# Mutating an antibody against ribonuclease VapC

The target was ribonuclease VapC: MRVFIDTNLWAYRLDRREPDKSEFVGNWLRELALENEIVISTQVLIELRSVLTRKLKPALSWHDTRAALEALAEFEVVPANTSLVLDAHELSRARKLSWFDALIVEAAIRSGCERLYSEDLGHEQMIEELKVENPFISAE

The starting antibody Fv, numbered sequentially along each chain, was: VH: QVQLVQSGAEVKKPGASVKVSCKAFGYTFTESDMHWVRQAPGQGLEWVGWIHLEDGKTNYAQKFQGRVTMTRDTSISTAYMELSRLRSDDTAVYYCARSDDSGILRGIMDYWGQGTMVTVSS VL: DIQMTQSPSSVSASVGDRVTIACRASQSILFELNWYQQRPGKAPQLLIYAVKTLESGVPSRFSGSGSGTDFTLTINSLQPEDFATYYCQQGLVFPYTFGGGTKLEIK

The predicted pose of the binder on its target:
């Protein structure tokens, strides 16, 4: 099936100061990739760059940040465009999502994903045909 | 200059144990992981295990589980690998290899020791 | 465990040639593939990490490509110092695993 992976899960994989979460995400990605197509969006790349350069301690170098973004760009990337922005605007009102969450959810819906993996969105929430799942809770 | 310096060559009989040391220079030892990788004569690279140098957590390849112990002494910036119940097919060069915590991923081994030849012969 | 398969196991080439080395993972390793160079009698050295990122000091004639399960190391305009054995390695999950190696020999 097609699955969408939100920014924070990628950030945990790349965060050397959270080795247990990074290891968990690595094993989880291995299992996910066996039978699923991974989708991300331009918004995920934009947010990840901010996390890697401003929130991680120590921050990743310019070269390693570029390496991470280039690597993730090999997945299917839903591009940001006017249509996505306008549809996310309607979705944020209809489902009471924050603006950045609405952009993520809209990208997942329009790319035909059945699951959106996120730590921050409501676990097991259904938005249209999209099921939101927090992999850290599912592993409990 | 990052450098990993390993202990000297060892000759052992089957059934014995060997303990190889790896001393780190030029960086903060506990801000890294250490891998151990071996190479039998004329053969490829084989991962033995890993140790997180801050807290001592380990992971070993299954074929070595129960025979290998990886430790460290942070006061002298030194990692150790001990292999027990040696067999002739344990004859190999044993390398330590660093993964710096400031790097993007644990599995990237950016600096290697010179290697320690361990010969197991009857 | 994730098996890493390299091909060819050896290759003979001349200075100035373009050489490609293939590495295949038994299941997806996403982008967590690294390449090492080992010159005769020496320890391995990191060459490329995260599929295509060159380690500091590695000449631009080296390049990496691929994703998922299929990866390639390319050496353009082969130089005498490039005659060595090359290993791919996955770093996604324990146990980390290496390819069987590709020995590059001078023709």
């Amino acid at each position: 099936m097609r699955v969408f992976i939100d920014t924070n899960l990628w950030a945990y994989r790349l965060d050397r100061r959270e080795p247990d979460k990074s290891e968990f995400v690595g094993n989880w990605l291995r299992e996910l990739a066996l039978e699923n197509e991974i989708v991300i969006s331009t918004q995920v790349l934009i947010e990840l760059r901010s996390v890697l350069t401003r929130k991680l301690k120590p921050a990743l170098s310019w070269h390693d940040t570029r390496a991470a973004l280039e690597a993730l760009a090999e997945f299917e990337v839903v591009p940001a465009n006017t249509s996505l922005v306008l549809d996310a605007h309607e979705l944020s009102r209809a489902r009471k999502l924050s603006w950045f969450d609405a952009l993520i959810v809209e990208a997942a819906i329009r790319s035909g994903c059945e699951r959106l993996y996120s730590e921050d969105l409501g676990h097991e929430q259904m938005i249209e045909e999209l099921k939101v799942e927090n992999p850290f809770i599912s592993a409990e | 200059q990052v450098q990993l310096v390993q202990s000297g060559a060892e000759v052992k009989k089957p059934g014995a144990s060997v303990k190889v040391s790896c001393k780190a220079f030029g960086y903060t030892f506990t801000e890294s992981d250490m891998h151990w990788v071996r190479q039998a004569p004329g053969q490829g690279l084989e991962w033995v295990g890993w140790i997180h140098l801050e807290d001592g957590k380990t992971n070993y390849a299954q074929k070595f589980q129960g025979r290998v112990t990886m430790t460290r002494d942070t006061s002298i910036s030194t990692a150790y690998m001990e292999l027990s119940r040696l067999r002739s097919d344990d004859t190999a060069v044993y390398y330590c290899a660093r993964s710096d915590d400031s790097g993007i991923l644990r599995g990237i081994m950016d600096y290697w020791g010179q290697g320690t030849m361990v010969t197991v012969s009857s | 465990d994730i098996q890493m398969t390299q091909s060819p196991s050896s290759v003979s080439a001349s200075v100035g040639d373009r050489v490609t080395i293939a590495c295949r993972a038994s299941q997806s390793i996403l982008f967590e593939l690294n390449w090492y160079q080992q010159r005769p009698g020496k320890a391995p050295q990191l060459l490329i990490y995260a599929v295509k990122t060159l380690e500091s000091g590695v000449p631009s004639r080296f390049s990496g490509s691929g994703s998922g399960t299929d990866f390639t190391l390319t050496i353009n305009s082969l130089q005498p110092e490039d005659f060595a054995t090359y290993y791919c390695q996955q770093g996604l999950v324990f146990p980390y695993t290496f390819g069987g190696g590709t020995k590059l020999e001078i023709k």

All structures and changes in binding were predicted, not measured.

## Light Y49W and light F94G

The variant carrying light Y49W and F94G had much lower predicted affinity than the starting design, which served as the template. Light Y49 had hydrogen-bonded to target D64, and light F94 had rested against target E23. Tryptophan lacks the hydroxyl and glycine has no side chain, so either loss could have mattered, but the variant could not be placed reliably.

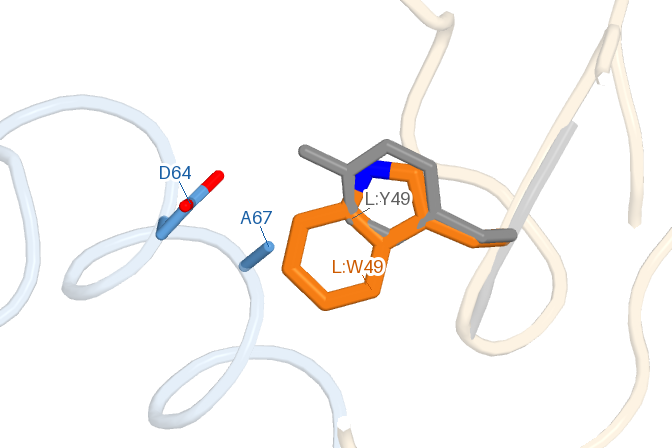
Light Y49W is shown with target D64 and A67, with the old side chain gray, the new one orange and target residues blue. Throughout, dashed lines are the polar contacts of just the one model drawn; the text follows the consensus of the predictions, so the two can differ.

## Light E32D

Predicted binding after light E32D was much weaker. Light E32 had formed a salt bridge with target R13. Aspartate keeps the charge but is one carbon shorter, so reach probably mattered, although no dependable structure emerged to confirm it.

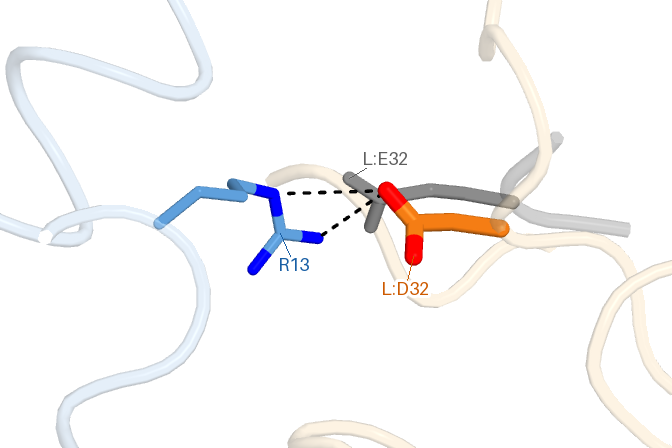
Light E32D is shown with target R13.

## Heavy G103Y and light G91Q

With heavy G103Y and light G91Q, modelled binding fell far short of the template's. Heavy G103 had only grazed target R16, L60 and D64, while light G91 had made a backbone hydrogen bond to target R13. Replacing either glycine could have crowded the interface or reshaped a loop; the variant's position remained uncertain.

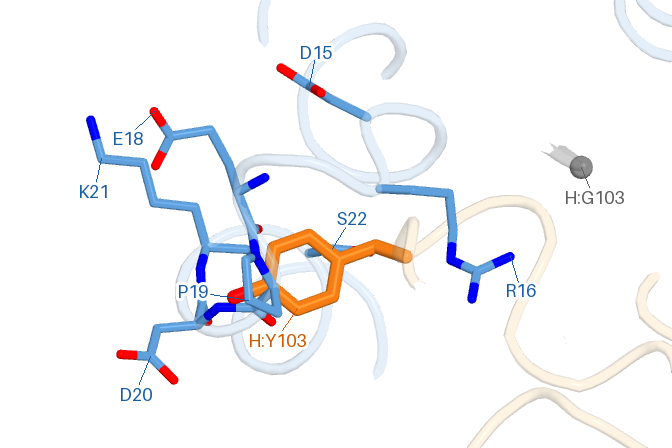
Heavy G103Y is laid onto the template's pose beside target D15, R16, E18, P19, D20, K21 and S22.

## Heavy I104L

The heavy I104L variant's computed affinity was far below the template's. The isoleucine had packed against target D64 and A67, and the leucine variant gave no convincing complex. The two side chains are equal in size but branch differently, suggesting that shape counted here.

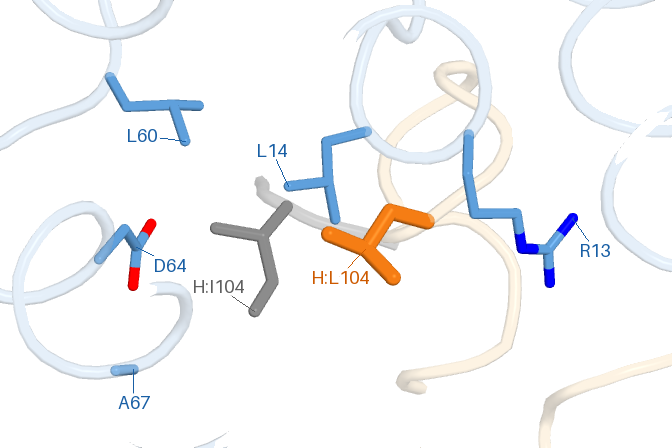
Heavy I104L is laid onto the template's pose beside target R13, L14, L60, D64 and A67.

## Light E32Q and light V93D

Binding after light E32Q and V93D was predicted to be much weaker, with no trustworthy arrangement on the target. Glutamine removed the charge that light E32 had paired with target R13. Aspartate added a charge where light V93 had lain against target N27 and R30. Either could have been costly, though the result agreed with E32D in pointing to a need for glutamate.

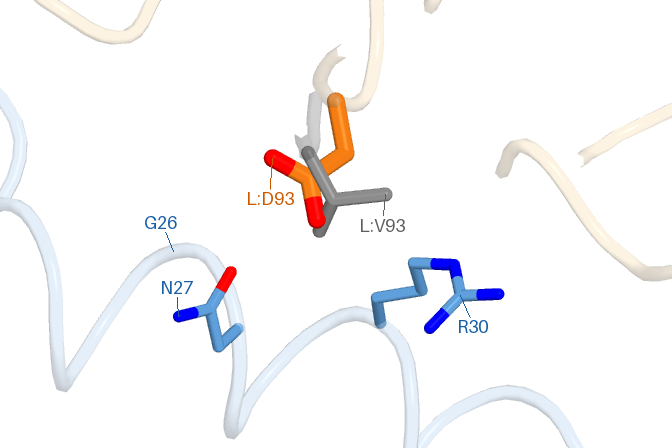
Light V93D is shown with target G26, N27 and R30.

## Heavy S102F

The heavy S102F variant greatly underperformed the template in predicted binding. The small serine had sat against target P58. A rigid aromatic ring may not have fitted there, but the new contacts could not be established.

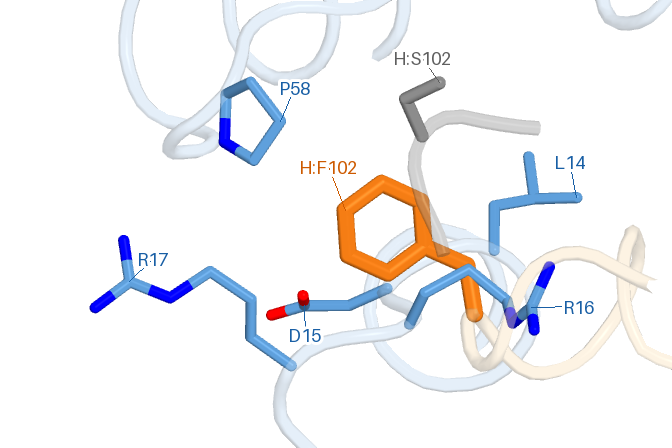
Heavy S102F is laid onto the template's pose beside target L14, D15, R16, R17 and P58.

## Heavy K57H and heavy S99Y

Expected affinity dropped sharply with heavy K57H and S99Y. Heavy K57 had formed a salt bridge with target D20, and heavy S99 had brushed target R16. The shorter, mostly neutral histidine may have broken the bridge, or tyrosine may have crowded the arginine. No reliable complex was available to tell.

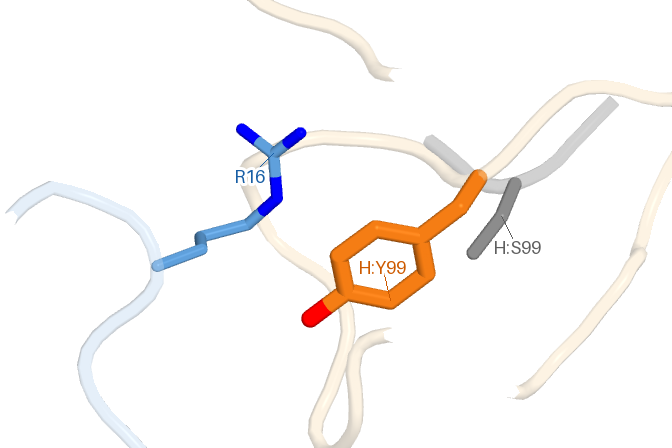
Heavy S99Y is shown with target R16.

## Heavy S102T

Predicted binding after heavy S102T was stronger, and this variant became the template. Threonine kept serine's contact with target P58, while heavy L105 gained packing against target R13. The extra methyl branch may have steadied the heavy CDR-H3 loop while adding little bulk.

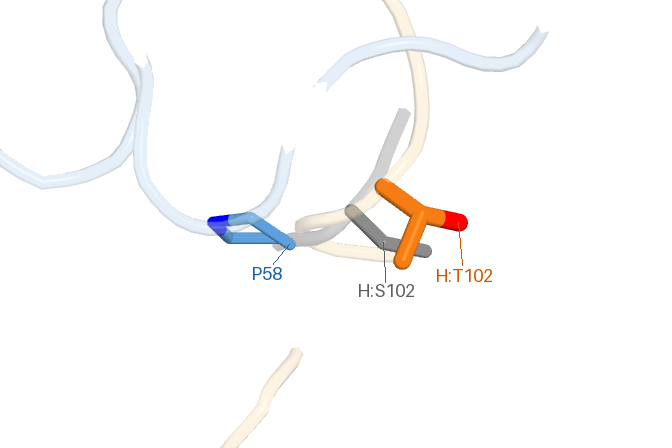
Heavy S102T is shown with target P58.

## Light T53F and light V93T

With light T53F and V93T, computed binding lagged far behind the new template's. Light T53 had touched target H63 and A67, and light V93 had touched target N27 and R30. Added bulk at the first site or added polarity at the second might have been responsible, but the binding geometry was unresolved.

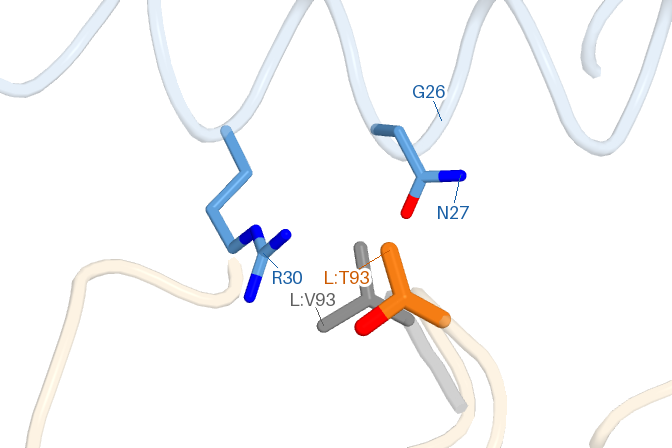
Light V93T is shown with target G26, N27 and R30.

## Heavy L105F

The heavy L105F variant had much lower modelled affinity than the template. Leucine had nestled against target R13 and L14, whereas the phenylalanine variant found no well-defined position. A broad, flat ring probably suited this space less than a branched aliphatic chain.

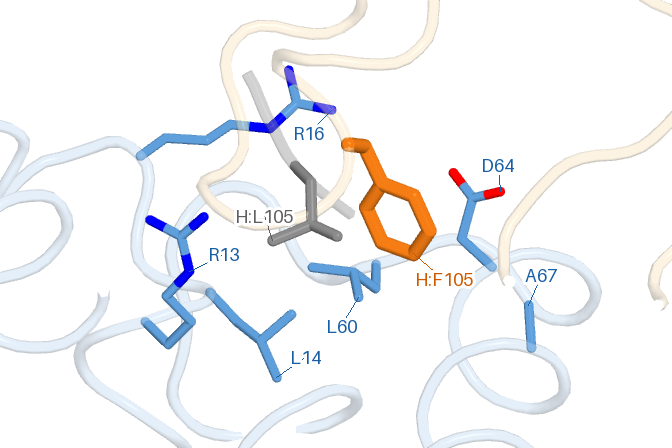
Heavy L105F is shown with target R13, L14, R16, L60, D64 and A67.

## Heavy N59S and heavy L105Y

Binding after heavy N59S and L105Y was predicted to be far weaker, and the complex was again uncertain. Heavy N59 had scarcely reached target E23, while heavy L105 had packed against target R13 and L14. Given the phenylalanine result, the ring was the likelier cause, although N59S was not tested alone.

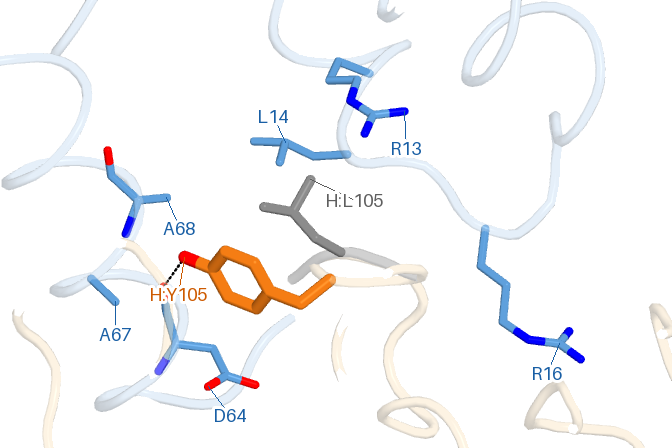
Heavy L105Y is shown with target R13, L14, R16, D64, A67 and A68.

## Heavy E54D and heavy G103K

The variant with heavy E54D and G103K outperformed the template in predicted binding, and both mutations were carried forward. Heavy position 54 had no steady target contact before or after. Heavy K103 made a backbone hydrogen bond to target R16, which glycine had only skimmed.

Elsewhere, heavy W50 and H52 gained packing with target P19, and heavy K57 with target D20. Heavy K57 lost a salt bridge to target E23, heavy L105 its packing with target R13, and heavy R106 its hydrogen bond to the target P19 backbone. This suggested that the loops had resettled, but neither mutation could be credited alone.

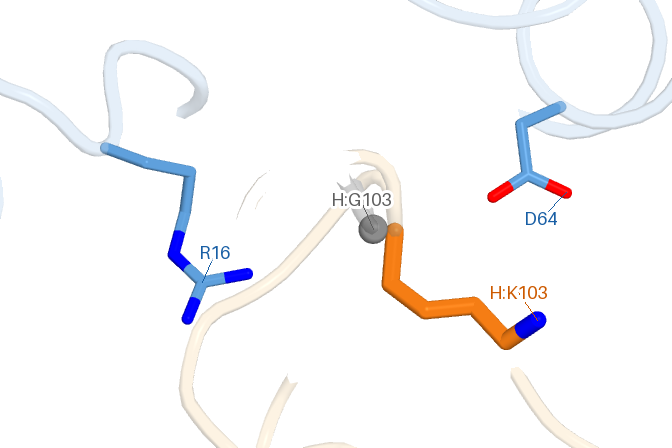
Heavy G103K is shown with target R16 and D64.

## Heavy D101W and light L92Y

The variant with heavy D101W and light L92Y had lower predicted affinity than the template. Heavy W101 kept the packing against target R16 and P58 and added R17, but gave up the salt bridge to R16. Light Y92 retained leucine's contacts with target R13, G26 and R30, adding hydrogen bonds to the backbones of the latter two.

Among other shifts, heavy R106 moved its hydrogen bond from the backbone of target R16 to that of P19. The contacts did not clearly explain the decline.

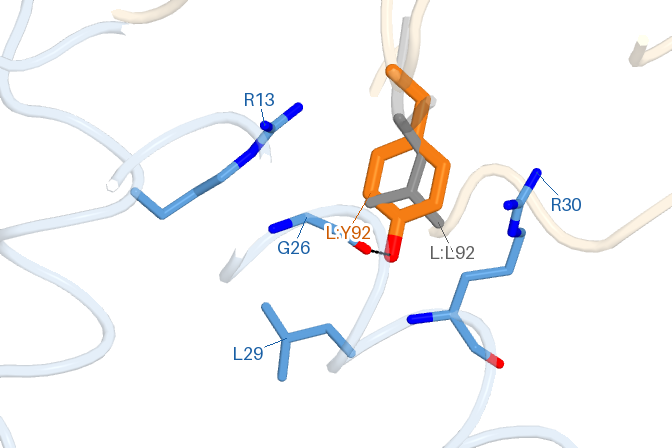
Light L92Y is shown with target R13, G26, L29 and R30.

## Heavy R106L and light T53I

Computed binding after heavy R106L and light T53I was much weaker. Despite lying near the like charge of target R16, heavy R106 had hydrogen-bonded to its backbone and to target S22, packed against R16 and P19, and formed a salt bridge with target E23. Leucine kept only the R16 packing.

Heavy T102 also lost contact with target P58, and heavy I104 with target A67 and A68. Light I53 still touched target H63 and A67, so losing arginine's long, polar side chain seemed the likelier cause.

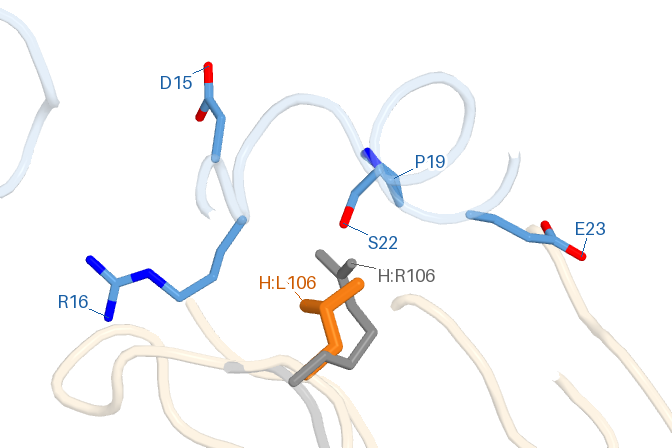
Heavy R106L is shown with target D15, R16, P19, S22 and E23.

## Heavy T102M

The heavy T102M variant roughly matched the template in predicted binding, so threonine stayed. Both residues packed against target P58. Tolerance of flexible methionine suggested that phenylalanine's earlier difficulty lay in its ring, although the template had changed in between.

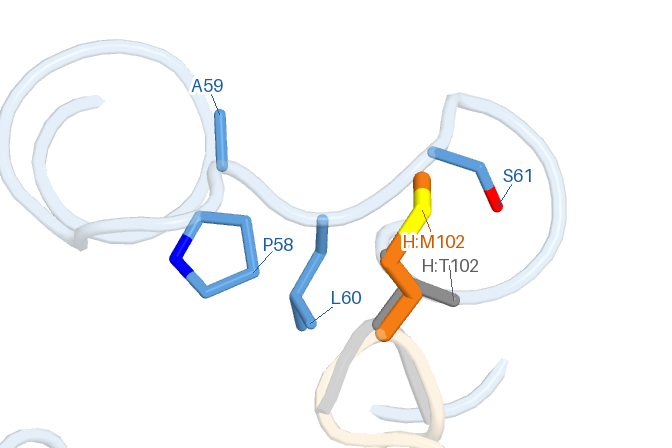
Heavy T102M is shown with target P58, A59, L60 and S61.

## Heavy D54E and heavy D101Y

With heavy D54E and D101Y, predicted affinity was higher than the template's, and both were kept. The restored heavy E54 formed a salt bridge with target R17, where aspartate had made no steady contact. Heavy Y101 lost the salt bridge to target R16 but packed against R17 as well as R16 and P58.

Heavy E31 also gained a salt bridge to target R17. Heavy R106 escaped the nearby charge of target R16, moved its hydrogen bond to the P19 backbone and lost its bridge to E23. Engaging target R17 plausibly helped, but the two mutations' contributions were not separated.

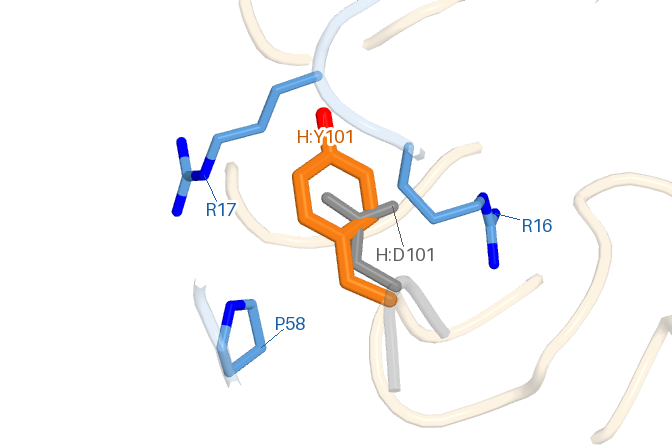
Heavy D101Y is shown with target R16, R17 and P58.

## The resulting design

The best design carried heavy D101Y, S102T and G103K. Its predicted binding was far stronger than the starting design's, and its interface was modelled with confidence.

Its sequence was: VH: QVQLVQSGAEVKKPGASVKVSCKAFGYTFTESDMHWVRQAPGQGLEWVGWIHLEDGKTNYAQKFQGRVTMTRDTSISTAYMELSRLRSDDTAVYYCARSDYTKILRGIMDYWGQGTMVTVSS VL: DIQMTQSPSSVSASVGDRVTIACRASQSILFELNWYQQRPGKAPQLLIYAVKTLESGVPSRFSGSGSGTDFTLTINSLQPEDFATYYCQQGLVFPYTFGGGTKLEIK

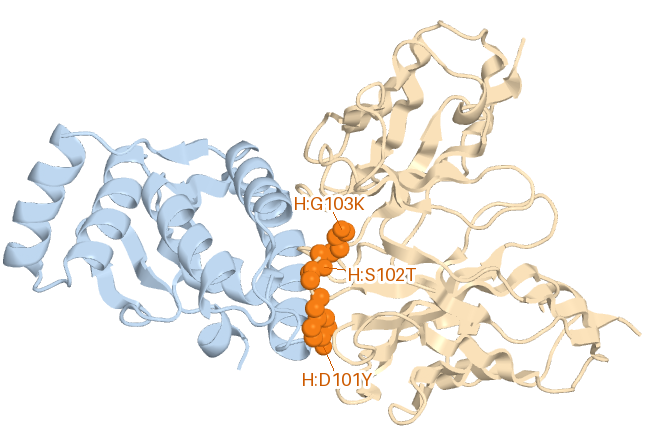
The final complex is shown with the target pale blue, the binder pale orange and side chains that differ from the start as orange spheres.

## What the predictions favored against VapC

The predictions favored acidic partners for the target's arginines: light E32 for R13, heavy D33 for R16, and heavy E31 and E54 for R17. At light 32, even shortening glutamate to aspartate was costly. Heavy K57 and light K52 supplied the opposite charge for target D20 and E74.

In heavy CDR-H3, the preferred combination was tyrosine at 101, threonine or methionine at 102, lysine at 103, isoleucine at 104, leucine at 105 and arginine at 106. Evidence for 101, 103 and 106 came only from paired mutations. On the light chain, L30 and F31 covered the hydrophobic patch around target F75 but were never varied. Light Y49, T53 and G91 through F94 were best left alone, again judging from pairs.

The clearest things to avoid were aromatic rings at heavy 102 and 105 and altered branching at heavy 104. Neither a conservative substitution nor extra contacts guaranteed that predicted binding would hold.